# A nanobody against a Sphingopyxis TonB C-terminal domain

The surface this nanobody covers combines an exposed strand edge, which offers backbone hydrogen bonds, with loops and short helical stretches that mix hydrophobic and polar side chains. It belongs to a TonB C-terminal domain-containing protein from an unclassified Sphingopyxis.

Target sequence: MKSGAILMAGMLALMATPGAAQSLAQAPVPKGIPNTWIDIMGAPQEMQDRLIGQRRDIRFTLAVGATGRPTGCTHNGSDALGRDVGALTCEQAMRRARFTPAADAAGNPVAGQWSGRAVWCYGDSCLHR

Starting nanobody: QVQLQESGGGLVQAGGSLRLSCAASAATISLYVMGWYRQAPGKERAAAAAAASPDYTWAADSVKGRFTISRDNAKNTVYLQMNSLKPEDTAVYYCAAQRPYYIAPLYWGQGTQVTVSS

The predicted pose of the binder on its target:
Amino acid sequence: MKSGAILMAGMLALMATPGAAQSLAQAPVPKGIPNTWIDIMGAPQEMQDRLIGQRRDIRFTLAVGATGRPTGCTHNGSDALGRDVGALTCEQAMRRARFTPAADAAGNPVAGQWSGRAVWCYGDSCLHR
Amino acid sequence: QVQLQESGGGLVQAGGSLRLSCAASAATISLYVMGWYRQAPGKERAAAAAAASPDYTWAADSVKGRFTISRDNAKNTVYLQMNSLKPEDTAVYYCAAQRPYYIAPLYWGQGTQVTVSS
Repeated sequence: MKSGAILMAGMLALMATPGAAQSLAQAPVPKGIPNTWIDIMGAPQEMQDRLIGQRRDIRFTLAVGATGRPTGCTHNGSDALGRDVGALTCEQAMRRARFTPAADAAGNPVAGQWSGRAVWCYGDSCLHR
Repeated sequence: QVQLQESGGGLVQAGGSLRLSCAASAATISLYVMGWYRQAPGKERAAAAAAASPDYTWAADSVKGRFTISRDNAKNTVYLQMNSLKPEDTAVYYCAAQRPYYIAPLYWGQGTQVTVSS
């Protein structure tokens, strides 16, 4: 998945507002590489052991303040393992994520949202067909 | 099915430089976030640098300004230029290939030892 595709998806979501083209906001743009925000090796060993043979595809959404710092995080983890790795996703993203903030049509920084994906897997479970 | 082979490790004096290479085969690196990880004795393996493309790179705070990752798509090779080396940089360095959004690399090299003497 290309970094440009992430940006275009965020821009498309903001541009979907009907009849309000002048209210177009620049979506938050990640600084750095989002893959580096969340790290399985930083998870407790017990969590790493639970992931053997397992795969969880966590979708998460960061509220991004006008400063470019995350201010909130939600995720879609729903079973016991999914809730735990979802919580870790949000904890690590809240700590590490940085953005060029969203901007209104005048170029002023404003709050926005950015949606990401974290695939938690270990070894062969990462090669799912 | 990416196969990764590191080279360029060795013994170097503090303040010195090394350049690590990671040759990839069996697949092109263009679809992967390529990274360098290191594991010092008694420590967990940690990401040192990553490149999503030739122009979109990252380095950990502990090495920022001293280590630079780059990639040469024509040679299907990723490099880690390591300058101003310190004894705490002593570690086994691993090249890794990671799909976008995956929190763990799918493919790892065998590792190359870097030892920085004082």

All structures are computed, as is every judgment that a swap raises, lowers or preserves binding; nothing is measured. Numbering is sequential along each chain and follows no antibody scheme. Each round modifies the best design so far, called the reference.

At the start, the binder's CDR2 covers target G32, I33 and T36. CDR3 pairs its backbone with target V119 and sets binder I103 against target I38, I40 and A118.

## CDR3 along the target strand

In round 1, the model suggests that Y102F leaves binding about unchanged. Binder Y102 hydrogen-bonds to target R55 and rests on target V119, C121 and C126. Phenylalanine keeps the ring without the hydroxyl, so that group may be dispensable, although the variant's placement is uncertain. The starting design remains the reference.

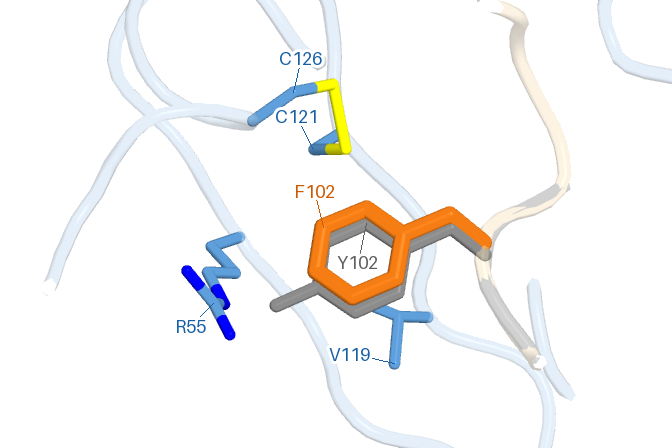
Y102F beside target R55, V119, C121 and C126, with the old side chain gray, the new one orange and target residues blue. Throughout, dashed lines are the polar contacts of just the one model drawn; the description keeps to bonds found in a majority of the models.

Round 2's P100S variant is predicted to be a worse binder than the reference. Binder P100 only grazes target N35, and the variant has no reliable pose. Serine may loosen a loop shape that proline supports in this sequence.

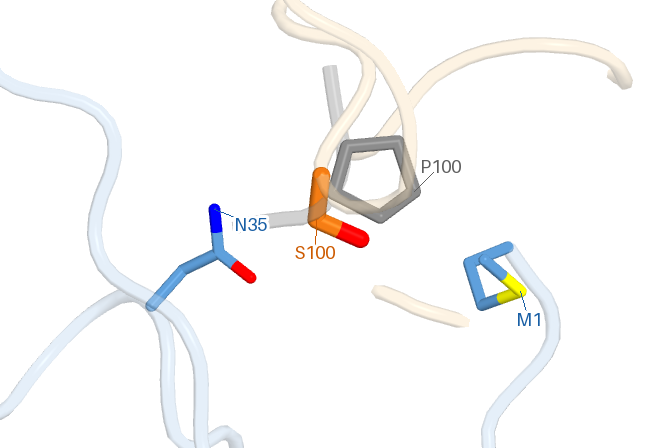
P100S overlaid on the earlier pose, near target M1 and N35.

Round 3 combines A52F, P100F, Y102G and L106D, and is expected to bind less tightly than the reference. The swaps enlarge a side chain touching target I33, remove the ring lying on target V119, and put a charge where leucine meets target C126 and L127. Any could be costly, but the pose is unresolved and no single swap can be blamed.

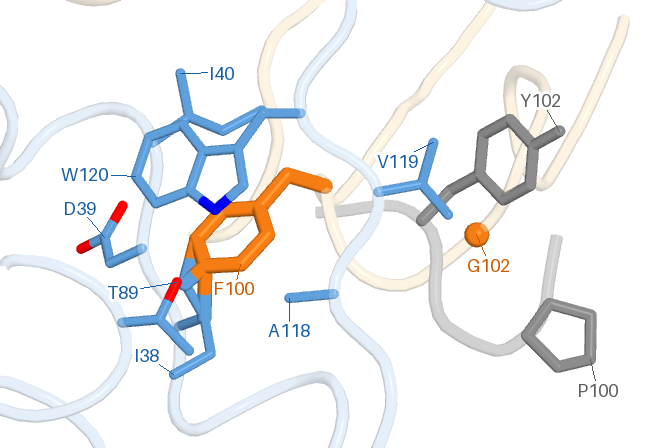
Y102G and P100F, with target residues including I38, I40, V119 and W120.

Round 4, P100T: predicted binding deteriorates. Threonine, like serine, lacks proline's backbone constraint and yields no dependable placement. With so little direct contact to lose, loop shape is again a plausible cause. The reference is unchanged.

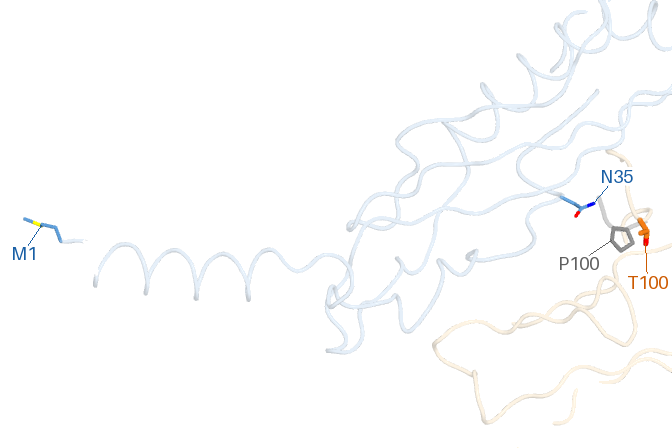
P100T near target M1 and N35.

In round 5, the modeled complex suggests that A104P tightens binding. The binder's alanine only brushes target I40 and C121, whereas proline sits against target C121 and C126. Its ring adds nonpolar surface and may also steady the loop next to binder I103. This variant becomes the reference.

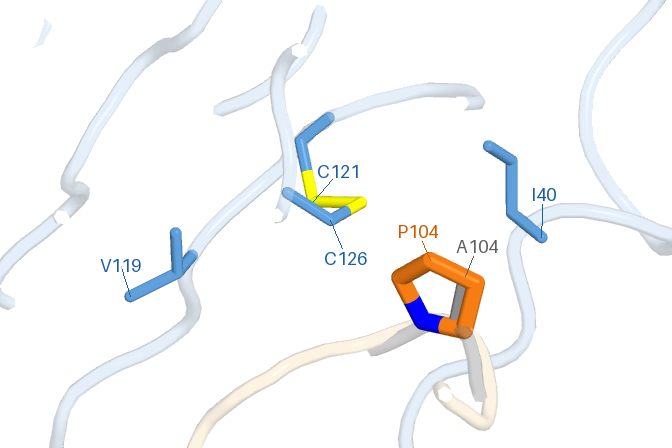
A104P among target I40, V119, C121 and C126.

Round 6's P105F variant is predicted to be a far worse binder than the reference. Binder P105 has no consistent target contact, and the variant cannot be placed reliably, so contacts do not explain the drop. This version of the loop may need the proline's bend or lack room for phenylalanine.

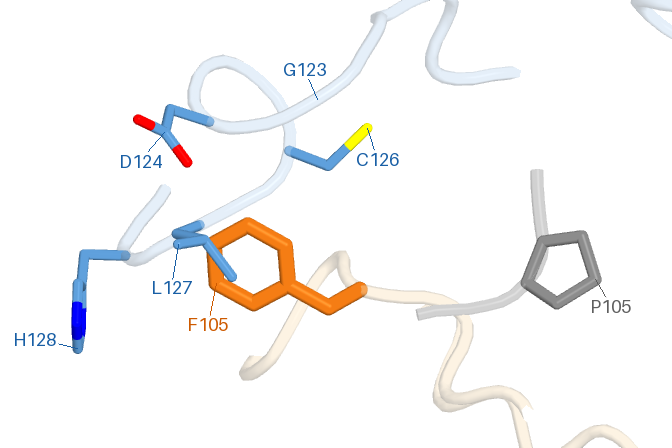
P105F overlaid on the earlier pose, near target D124, C126, L127 and H128.

With Y101D in round 7, the nanobody is expected to bind far less tightly. Binder Y101 leans on target R117 while its backbone hydrogen-bonds to target N35 and V119. Aspartate could in principle pair with the arginine, but no convincing pose emerges. Losing the ring may unsettle this arrangement of the loop. The A104P design stays the reference.

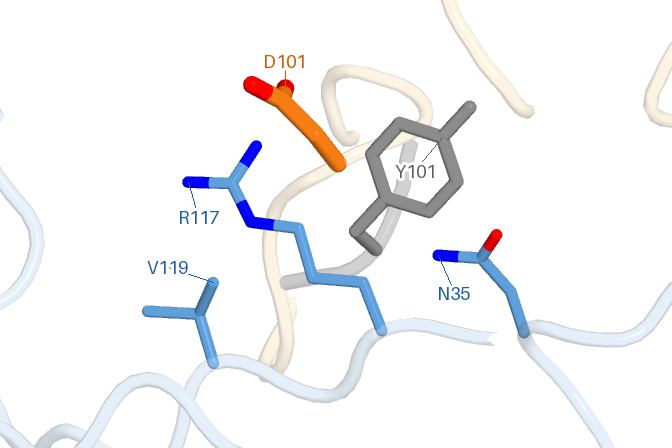
Y101D overlaid on the earlier pose, with target N35, R117 and V119.

Round 8, Q98G, R99Y, P100R and Y101D together: predicted binding improves. Locally there is little gain. Binder G98 has less contact with target N35 than the glutamine, Y99 keeps the backbone hydrogen bond to it, and R100 merely skims it. Binder D101 gives up the tyrosine's backbone bonds and hardly reaches target R117.

The pose shifts, however. Binder V33 and Y37 now engage target N35, and binder E44 forms a salt bridge with target R95, while some CDR2 packing and the bond to target R55 are lost. The new seating may explain why Y101D and the loss of P100 are tolerated here, though no swap can be credited individually. All four enter the reference.

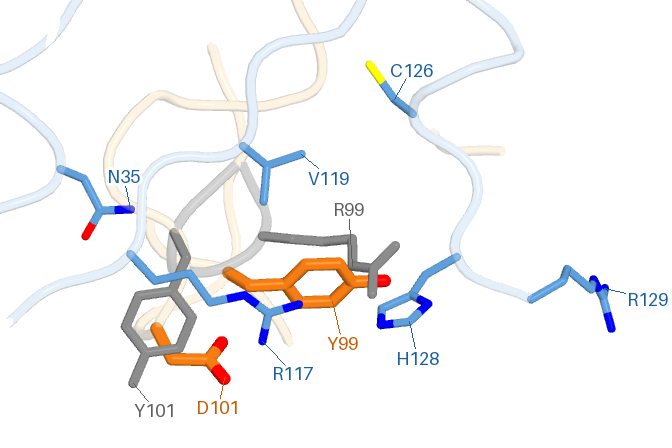
R99Y and Y101D, with target residues including N35, R117, V119 and H128.

## The target surface from I33 to T36

In round 9, modeling suggests that A51I greatly loosens binding. Both alanine and isoleucine make only glancing contact with target I33, and binder Y56 even regains packing against target G32. The contacts do not account for the loss; the branched side chain may fit poorly within the nanobody itself. A51 is retained.

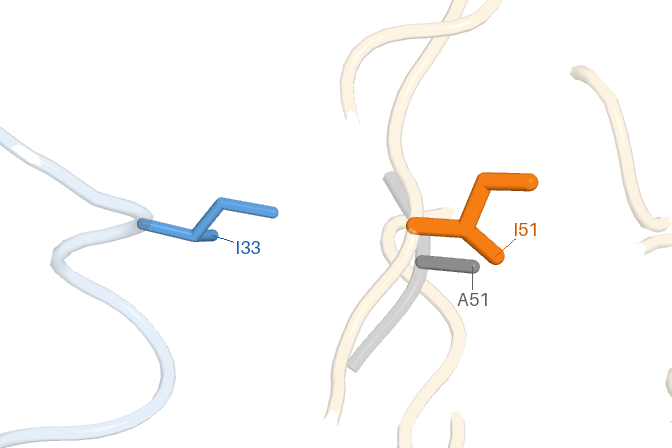
A51I beside target I33.

Round 10 returns to P105F, and the variant is predicted to be a far better binder than the reference. In the shifted pose, the proline lies just within reach of target N35 and I38, and phenylalanine settles onto target N35 and T36. Binder D101 also gains a hydrogen bond to target H128, while binder Y37 and E44 lose their polar links to target N35 and R95.

The contrast with round 6 suggests that the shift gives the large ring a surface to cover. F105 is carried forward.

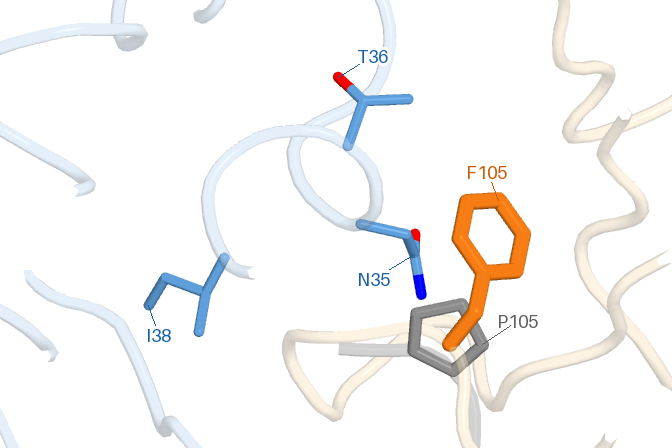
P105F with target N35, T36 and I38.

## CDR3 and the target's C-terminal stretch

With Y107H in round 11, the nanobody is expected to bind about as tightly as the reference. The smaller, more polar histidine loses most of the tyrosine's contact with target C126, while binder L106 picks up target V119. These changes may offset each other, or both may be minor. The reference keeps Y107.

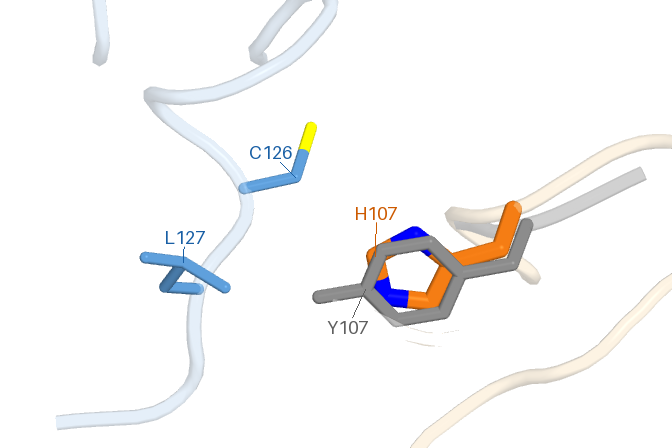
Y107H beside target C126 and L127.

Round 12, L106W: predicted binding deteriorates sharply. Tryptophan keeps the leucine's contacts with target C121 and C126 and adds target V119. However, binder D101 lets go of target H128, and binder Y102 loses its bond to target R55. The bulky indole may displace its neighbors at a cost greater than the added packing repays. L106 stays.

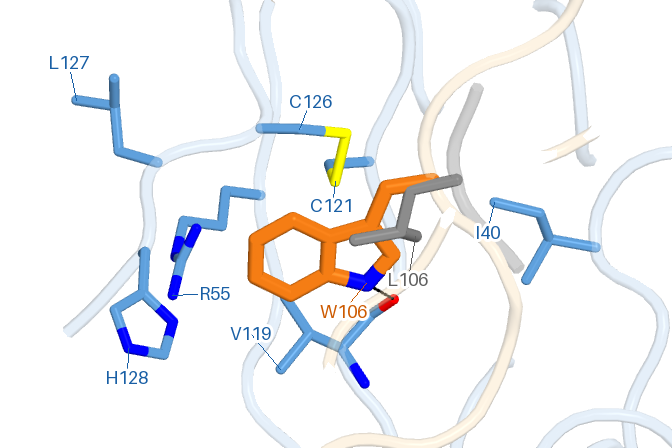
L106W among target residues including R55, V119, C121, C126 and H128.

In round 13, the model suggests that T57I, G98I, Y99N and Y107H together loosen binding greatly. In the reference, binder T57 and G98 lightly touch target I33 and N35, respectively, and binder Y99 lies against target H128. The variant has no trustworthy pose. Since Y107H alone is about neutral, suspicion falls on the other swaps or their combination, perhaps through crowding at position 98 or loss of the ring at 99. None is kept.

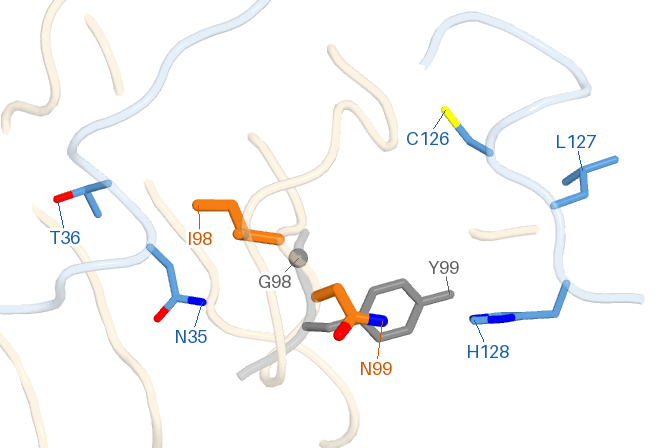
Y99N and G98I, with target N35, T36, C126, L127 and H128.

## The CDR3 tip at target R117 to V119

Round 14's Y102P variant is predicted to be a better binder than the reference. The tyrosine hydrogen-bonds to target N35, R55, R117 and R129. Proline gives up those bonds and fits along target R117, A118 and V119. Next door, binder I103 gains packing against target N35 and A118 while leaving target W37, and binder D101 releases target H128.

A compact, rigid residue may seat the loop more closely on the strand, which could outweigh polar bonds that must compete with water. P102 joins the reference.

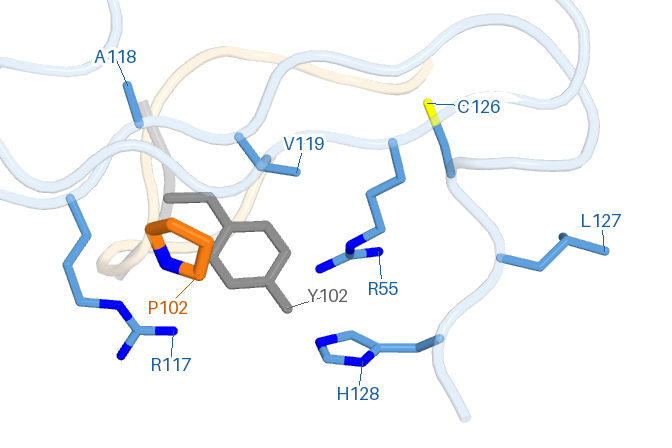
Y102P, with target residues including R55, R117, A118, V119 and H128.

Round 15 combines A51K, Y56H, P102M and P104I, and is expected to bind far less tightly. Binder K51 still scarcely meets target I33, and binder H56 keeps the hydrogen bond to target G32 but loses packing there. Binder M102 trades packing against target R117 and A118 for a backbone bond to target V119. Binder I104 retains the proline's contacts with target I38, I40 and V119 and adds a backbone bond to target N35.

So much survives that contacts explain the drop poorly. Removing both prolines may relax the loop, and position 51 may again resist a larger residue, but these effects cannot be separated. The reference stands.

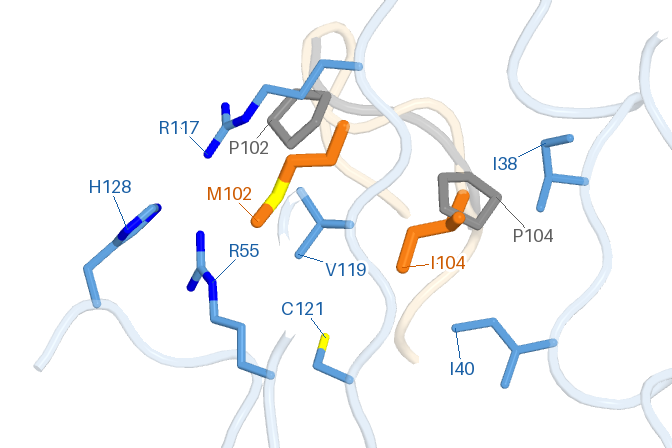
P102M and P104I, with target residues including I38, I40, R117 and V119.

Round 16, T57D, I103Y, P104A and F105G together: predicted binding falls steeply. In the reference, binder I103 nestles among target P34, N35, I38, F60 and A118, where tyrosine may be too large. Alanine and glycine remove much of the neighboring nonpolar surface, and aspartate brings a charge near target I33. With no reliable pose, the individual contributions remain unknown, and the swaps are dropped.

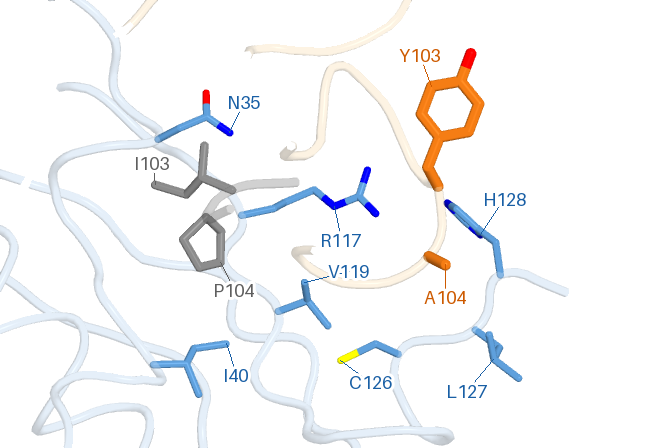
I103Y and P104A overlaid on the earlier pose, near target N35, I40, R117 and V119.

## The whole interface

The best design overall is the round 14 reference, predicted to bind far better than the start. It carries Q98G, R99Y, P100R, Y101D, Y102P, A104P and P105F, and its interface is modeled with confidence.

Final nanobody: QVQLQESGGGLVQAGGSLRLSCAASAATISLYVMGWYRQAPGKERAAAAAAASPDYTWAADSVKGRFTISRDNAKNTVYLQMNSLKPEDTAVYYCAAGYRDPIPFLYWGQGTQVTVSS

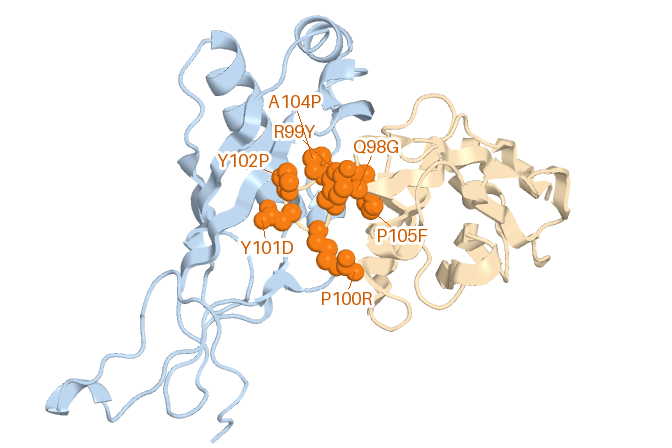
The final complex, with the target pale blue, the binder pale orange and side chains that differ from the start as orange spheres.

The predictions favor a compact, hydrophobic CDR3 tip. Binder I103 sits at its center, reaching target F60 and pairing its backbone with target R117 and V119. Prolines at 102 and 104 flank it, and an aromatic ring at 105 covers target N35 and T36. That ring is favored only after positions 98 to 101 are swapped, so they are best carried together.

Around this core, the model places binder Y56 and W58 over target G32 and I33, and binder W108 on target M41. Charges are complementary: binder D101 pairs with target R117, binder E44 with target R95 and R96, and binder R45 with target D39. No round isolates the value of these contacts.

The predictions argue against extra bulk at binder positions 51 and 106, and against combinations that strip the tip of its prolines or its phenylalanine. They favor a small residue at 51, leucine over tryptophan at 106, and a stiff, nonpolar loop held close to the target strand.